Student: The target is the DNA-binding transcriptional repressor ArsR from Alphaproteobacteria: MDMKDALSAFGALSQKTRLEVFRLLIRAGDAGMTAGEIGEALDVRQNTMSANLAVLLQSGLVRNEREGRSIRYFADLDGISELLTFLMADCCGGHPELCAQVIETIACGETC

The starting binder is: MMTKKEIKRIVLKAIKKAQKKILKKLKEEGNPDYRKTINGLKDTTEILLEAVDYLLEKAEKNQ

Folding the sequences together gives this model.
Amino acid sequence: MDMKDALSAFGALSQKTRLEVFRLLIRAGDAGMTAGEIGEALDVRQNTMSANLAVLLQSGLVRNEREGRSIRYFADLDGISELLTFLMADCCGGHPELCAQVIETIACGETC
Amino acid sequence: MMTKKEIKRIVLKAIKKAQKKILKKLKEEGNPDYRKTINGLKDTTEILLEAVDYLLEKAEKNQ
Repeated sequence: MDMKDALSAFGALSQKTRLEVFRLLIRAGDAGMTAGEIGEALDVRQNTMSANLAVLLQSGLVRNEREGRSIRYFADLDGISELLTFLMADCCGGHPELCAQVIETIACGETC
Repeated sequence: MMTKKEIKRIVLKAIKKAQKKILKKLKEEGNPDYRKTINGLKDTTEILLEAVDYLLEKAEKNQ
């Protein structure tokens, strides 16, 4: 992940509805949510929700899976980990070993 | 072994430092969207920490 990809991710989250959608999906965890469920929770119309989900999908922060005739959305742990790893790449001016431990813990959570 | 609280503190510092660098770069480049980015970055800090909690829970279960 580079700076351009990171800016795309922050751009996706810089709008109130998309921020709330992402928060809901984080809290839903492995269960995920359908677009209908998300729209109902946030009182957002279907066409607006579809547009917001498309932006989040493009950002790499959200993924989906087909569930019968419906699509279920999840927070994308790989995309989230990549963003956090990018942000932490320069975080430790004097503590590179500490950041390496944190990065390893975060990456292990999604790949182990 | 680091606690969740220690990990989140380190991540928080990293996020804020990265945000500062991103904003400085966008401002120096004269990017007209940097104000939108400022608002988005501040609002995302708390949610990224919630994402860290979820990643750490997954790591615990996968042990």

Tutor: All structures and effects on binding here are computed by a model, not measured.

Student: Could arginine in place of the binder's Lys17, with isoleucine in place of Leu41, cost it some grip?

Tutor: No, the predicted grip tightens, and both substitutions carry forward. Arg17, in the first helix, only grazes the target, much as lysine does. Ile41, in the second, reaches target Phe10, which leucine does not steadily touch. That hydrophobic contact may explain the gain, though neither substitution is tested alone.

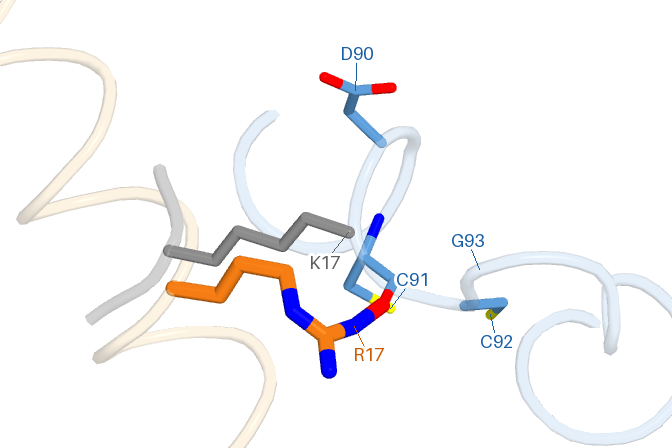
Arginine in place of Lys17 near target Asp90, Cys91 and Gly93, with the old side chain gray, the new orange and target residues blue. In every panel, a dashed line is a polar contact in that particular model; only those that persist from model to model count as bonds in the text.

Student: My colleague thinks serine in place of Ala18, with methionine in place of Ala51, binds more poorly than the best design so far. Is that true?

Tutor: Yes, the prediction agrees. Ser18 adds a hydrogen bond to target Leu87's backbone, and Met51 presses against target Phe22, Ile80 and Leu83, where alanine makes only slight contact. But backbone hydrogen bonds to target Ser14 and Asp30 disappear, so the extra bulk may shift the helix.

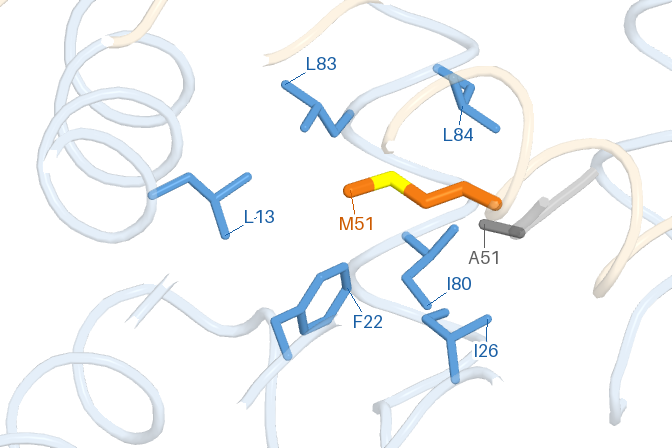
Methionine in place of Ala51, with target Phe22, Ile80 and Leu83.

Student: Is phenylalanine in place of Ile47, with valine in place of Glu50, harmful or helpful?

Tutor: Harmful, the model suggests. Phe47 meets the same target residues as isoleucine: Leu19, Phe22 and Arg23. Uncharged Val50 cannot keep glutamate's salt bridge to target Arg27, a plausible cause.

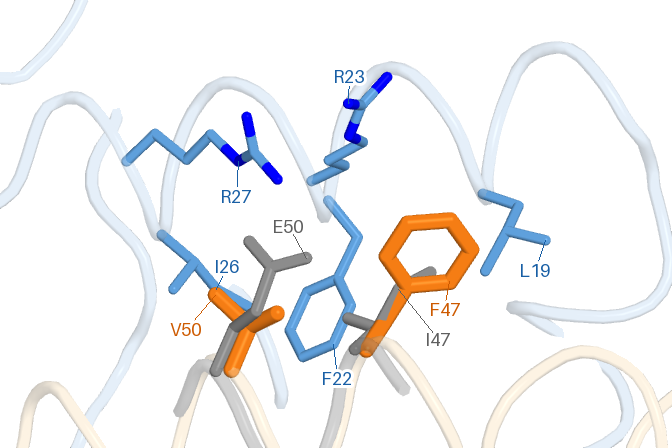
Phenylalanine in place of Ile47 and valine in place of Glu50, with target Leu19, Phe22, Arg23 and Arg27.

Student: What is the net effect of leucine in place of Ala18 and methionine in place of Lys61?

Tutor: A predicted loss. Leu18 reaches beyond target Leu87 to Met3, Phe10 and Phe86, but binder Val11 and Ala14 leave target Met88, as if the helix were displaced. Met61 gives up lysine's faint contact with target Asp30.

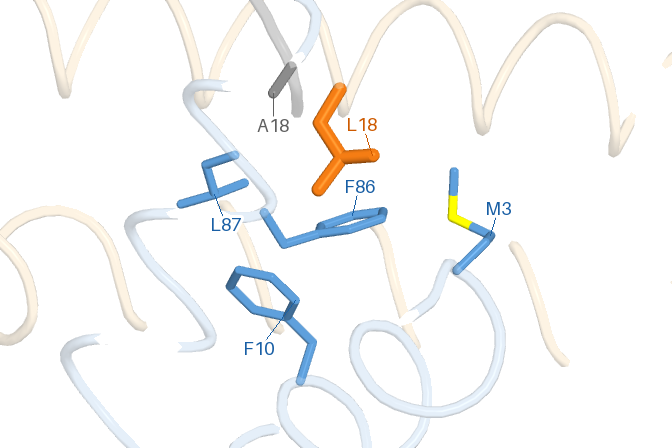
Leucine in place of Ala18, with target Met3, Phe10, Phe86 and Leu87.

Student: With glutamate in place of Val11, serine in place of Ile41 and leucine in place of Asp43, does the binder attach better?

Tutor: No, it is predicted to attach far less well, and its position is uncertain. Val11 and Ile41 normally cover target Met88 and Phe10, while Asp43 contributes little contact. Charged or polar groups probably suit those greasy surfaces poorly.

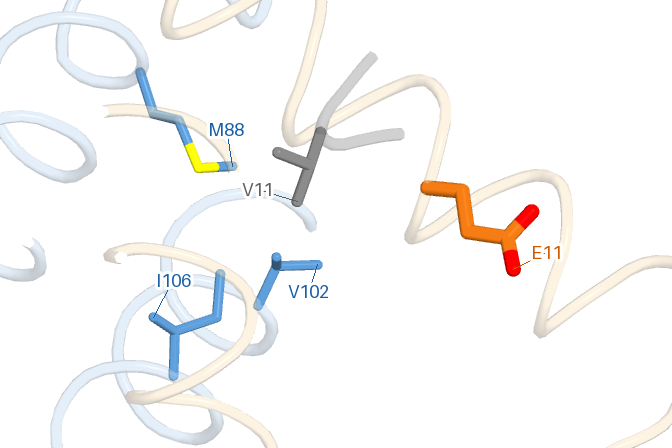
Glutamate in place of Val11, laid onto the earlier pose, with target Met88, Val102 and Ile106.

Student: Could isoleucine in place of Val52 and threonine in place of Leu55 loosen the grip?

Tutor: Yes, the modelled grip loosens. Ile52 keeps valine's contact with target Leu84. Thr55 retains target Ile106 but loses Leu77, perhaps being too short and polar to span them as leucine does.

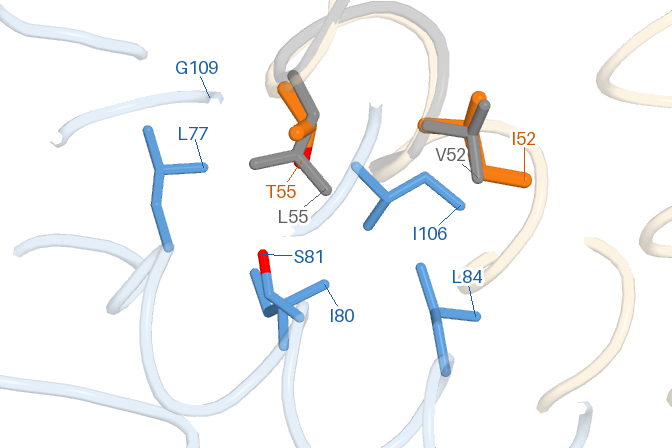
Isoleucine in place of Val52 and threonine in place of Leu55, with target Leu77, Leu84 and Ile106.

Student: Is my colleague right that asparagine in place of Gln19, with leucine in place of Thr37, weakens binding?

Tutor: No, predicted binding strengthens, and this becomes the best design so far. Asn19 brushes the target, where glutamine has no lasting contact. Leu37 trades a backbone hydrogen bond to target Ser14 for contact with Phe10, so covering that aromatic ring may be worthwhile.

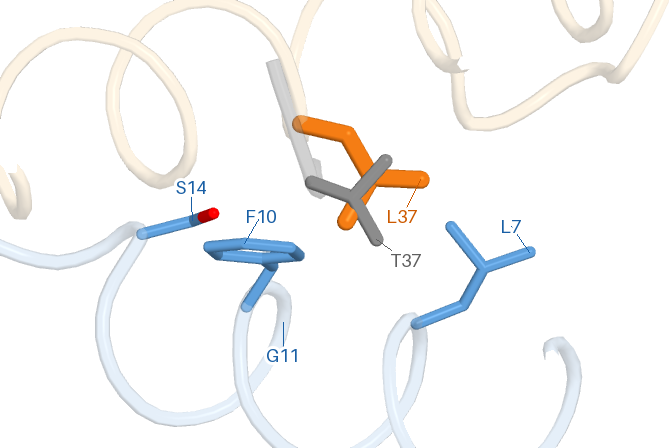
Leucine in place of Thr37, with target Phe10 and Ser14.

Student: Does phenylalanine in place of Ala51, with arginine in place of Asn62, help or harm?

Tutor: It harms predicted binding. Phe51 reaches target Leu77, Ile80 and Leu84, but binder Leu55 and Lys58 lose Leu77, suggesting crowding. Arg62 keeps asparagine's hydrogen bond to target Glu110's backbone and touches Cys112, but drops the bond to Gly109.

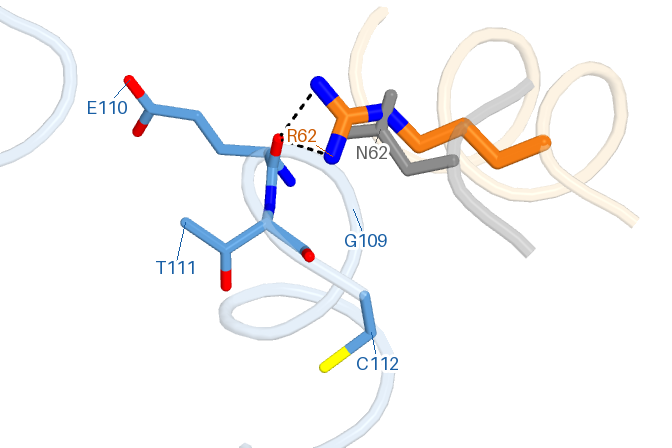
Arginine in place of Asn62, with the old binder laid onto the new pose, beside target Gly109, Glu110 and Cys112.

Student: What is the net result of valine in place of Ile41 and tyrosine in place of Ala51?

Tutor: A large predicted loss. Val41 still touches target Phe10. Tyr51 meets target Leu77 and Ile80, while binder Tyr54 loses its hydrogen bonds to target Asp30. Bulk at 51 again seems to disturb its neighbors.

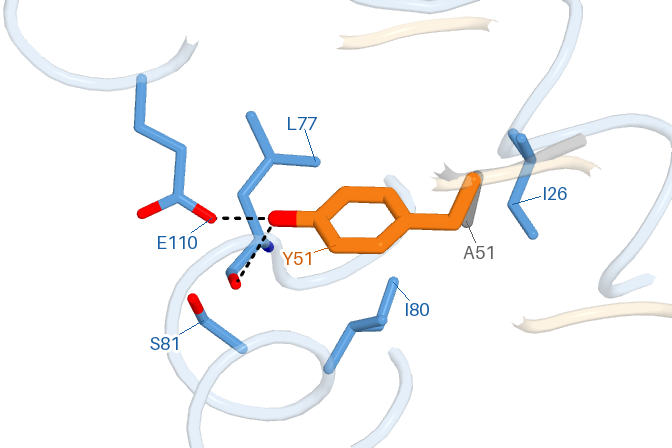
Tyrosine in place of Ala51, with target Ile26, Leu77 and Ile80.

Student: Is attachment better with glutamate in place of Leu37 and phenylalanine in place of Ala51?

Tutor: No, it is predicted to be far worse, with no reliable placement. The earlier candidate with Phe51 suffers less, so replacing leucine with a charge beside target Phe10 may add to the damage.

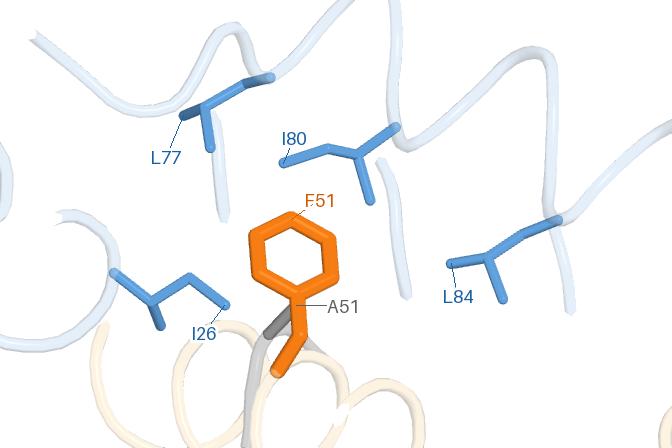
Phenylalanine in place of Ala51, with target Leu77, Ile80 and Leu84.

Student: Could isoleucine in place of Asn19 and alanine in place of Asn62 cost some grip?

Tutor: Yes, the computed grip slackens. Ile19 settles against target Phe10, but binder Ile41 leaves it. Ala62 touches target Cys112 and lacks asparagine's amide, which may explain the lost hydrogen bonds to the backbone of Gly109 and Glu110.

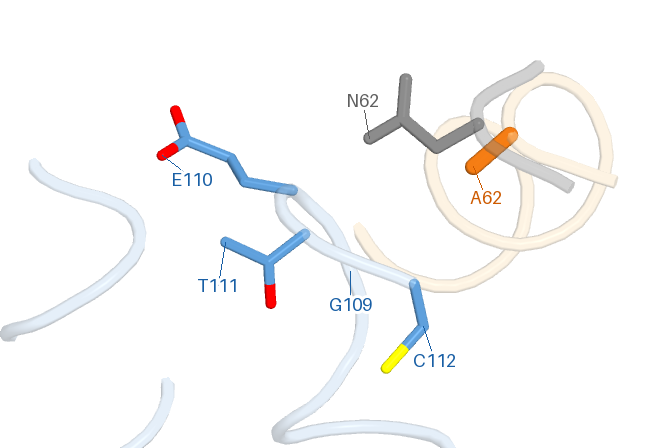
Alanine in place of Asn62, with target Gly109, Glu110 and Cys112.

Student: My colleague expects poorer binding with phenylalanine in place of Val11 and methionine in place of Ile41. Do you agree?

Tutor: Yes, predicted binding is much poorer. Phe11 extends beyond target Met88 to Leu84, Val102 and Ile106, but flexible Met41 loses target Phe10. Hydrophobicity alone seems insufficient; shape probably matters too.

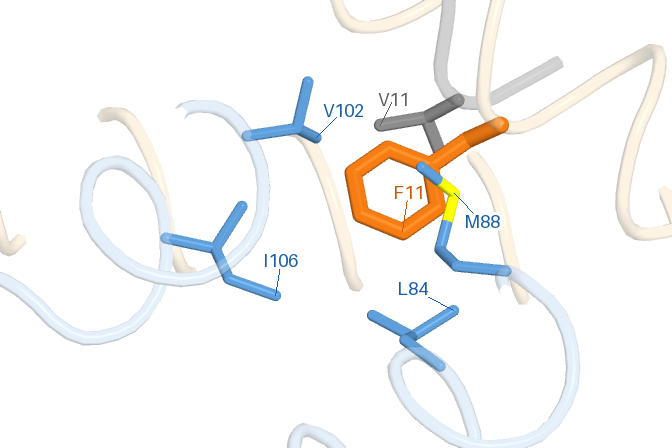
Phenylalanine in place of Val11, with target Leu84, Met88, Val102 and Ile106.

Student: Is glycine in place of Asp43, with lysine in place of Tyr54, harmful or helpful?

Tutor: Helpful in the prediction, and both carry forward. Gly43, like aspartate, only skims target Leu19. Lys54 gives up tyrosine's hydrogen bonds to target Asp30 and lies against Ile26 and Arg27 instead. These contacts don't clearly explain the gain.

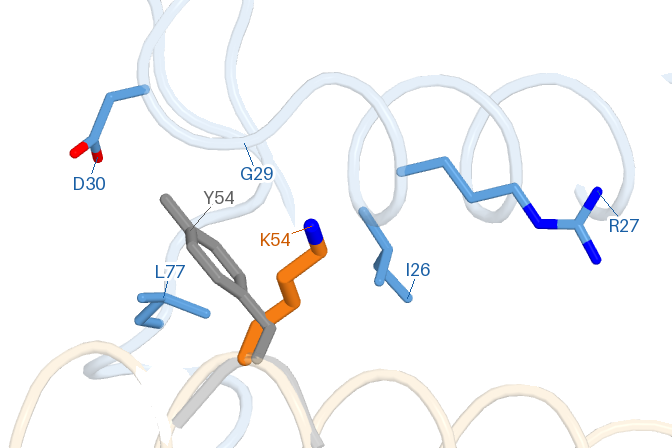
Lysine in place of Tyr54, with target Ile26, Arg27 and Asp30.

Student: What is the net effect of leucine in place of Ala18 and methionine in place of Lys54?

Tutor: A large loss in modelled binding. Met54 keeps target Ile26 and exchanges Arg27 for Ala75 and Leu77. Leu18 stays on target Leu87, but binder Ile22 and Leu26 lose target Met3 and Leu7. Leucine may again be unseating the first helix.

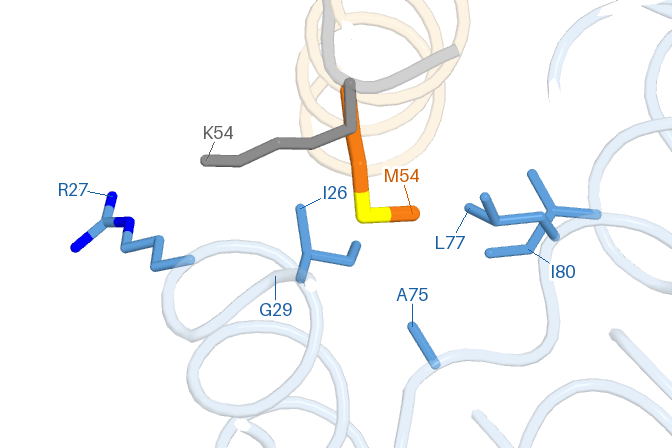
Methionine in place of Lys54, with target Ile26, Arg27, Ala75 and Leu77.

Student: Does the binder attach better with serine in place of Asn19, phenylalanine in place of Leu48 and isoleucine in place of Leu55?

Tutor: No, less well, the model predicts. Ser19 loses a faint contact, and Ile55 adds target Ser81 to Leu77 and Ile106. Phe48 pushes in among target Phe10, Phe22, Ile80, Leu83 and Leu84, an area leucine only brushes. The ring may overfill it, though the contacts leave the cause unclear.

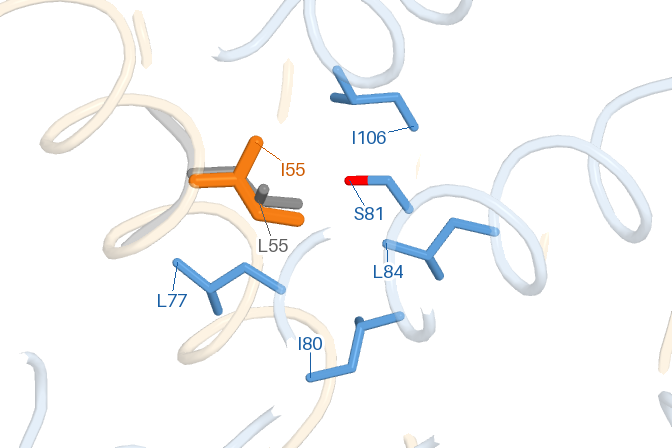
Isoleucine in place of Leu55, with target Leu77, Ser81 and Ile106.

Student: Could lysine in place of Ile47 and serine in place of Val52 weaken the grip?

Tutor: Yes, the predicted grip weakens greatly, and the model cannot place the binder reliably. Ile47 normally lies against target Phe22, Arg23 and Ile26, where lysine would probably bury a charge beside another positive one. Ser52 removes a hydrophobic group near target Leu84.

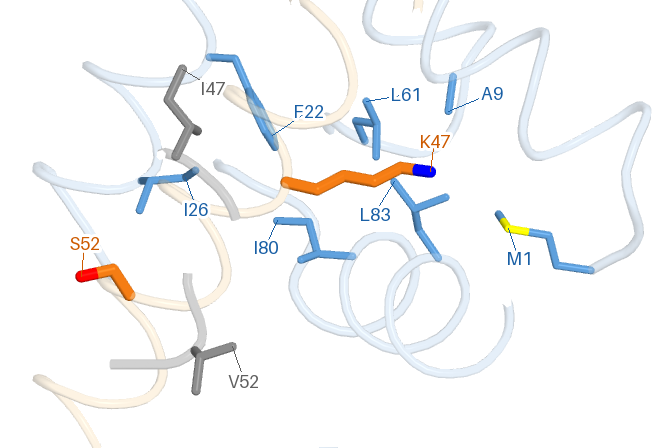
Lysine in place of Ile47 and serine in place of Val52, laid onto the earlier pose, with target Phe22, Ile26 and Ile80.

Student: My colleague suspects that valine in place of Ile47, isoleucine in place of Leu56 and arginine in place of Lys58 bind more poorly. Is that so?

Tutor: No, predicted binding is stronger, and all three are kept. Val47 holds target Phe22 and Arg23, swapping Ile26 for Leu19, while Ile56 remains peripheral. Arg58 trades lysine's salt bridge with target Asp30 for one with Asp78, touches Leu77 and Gly109, and hydrogen-bonds to Cys108's backbone. Its broad, charged tip may suit this site, though the credit cannot be separated.

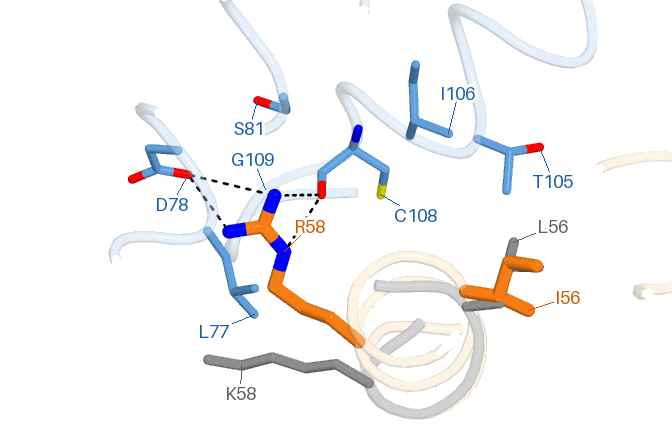
Arginine in place of Lys58 and isoleucine in place of Leu56, with target Leu77, Asp78, Thr105 and Cys108.

Student: Is threonine in place of Ile22, with alanine in place of Gly40, a help or a harm?

Tutor: A harm, by the prediction. Ala40 firms up glycine's slight contact with target Phe10, but Thr22 loses target Met3 and binder Leu26 leaves target Leu7. This end of the first helix seems to need hydrophobic support.

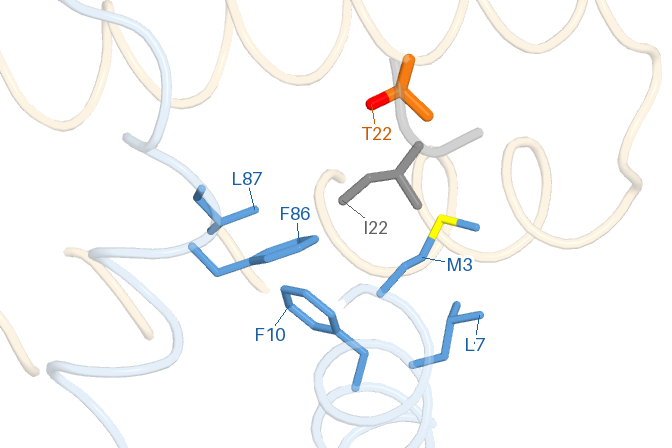
Threonine in place of Ile22, with target Met3, Leu7 and Phe10.

Student: What is the net result of proline in place of Lys25 and phenylalanine in place of Leu48?

Tutor: A large predicted loss. Pro25 drops a faint contact with target Met3 and probably distorts the first helix. Phe48 again spreads well beyond target Leu83 and Leu84, while binder Val11 and Leu26 lose their partners.

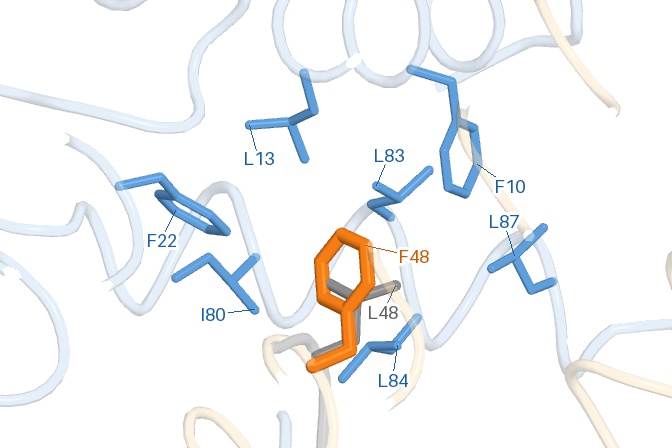
Phenylalanine in place of Leu48, with target Phe10, Phe22, Leu83 and Leu84.

Student: Which design is best overall?

Tutor: The candidate that introduces Val47, Ile56 and Arg58, with a confident modelled interface and far better predicted binding than the start: MMTKKEIKRIVLKAIKRANKKILKKLKEEGNPDYRKLINGIKGTTEVLLEAVDKLIERAEKNQ

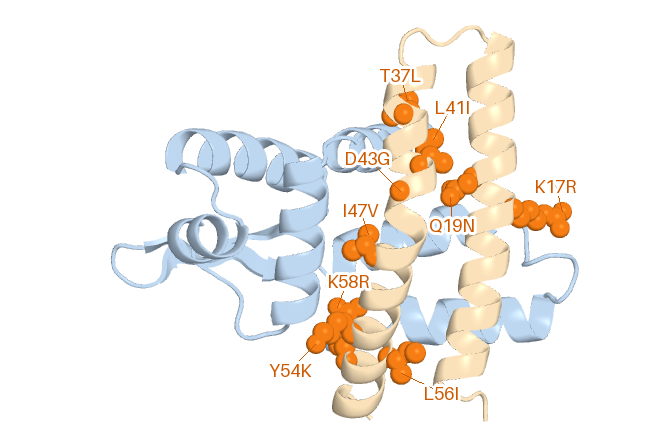
The final complex, with the target pale blue, the binder pale orange and side chains that differ from the start as orange spheres.

Student: What does this target want from a binder?

Tutor: The predictions favor moderately sized hydrophobic side chains: Val11 against target Met88, Ile22 against Met3, Leu37 and Ile41 against Phe10, Val47 against Phe22, Leu48 against Leu83 and Leu84, and Leu55 between Leu77 and Ile106. They favor small alanines at binder positions 18 and 51. Around this core, they favor Glu50 pairing with target Arg23 and Arg27, Arg58 pairing with Asp78, and Asn62 bonding to Gly109's backbone.

They disfavor charged or polar groups in the core, proline within the first helix, and extra bulk at 11, 18, 48 or 51, even when it adds contacts. Since substitutions always come in combination, each single-position preference remains an inference.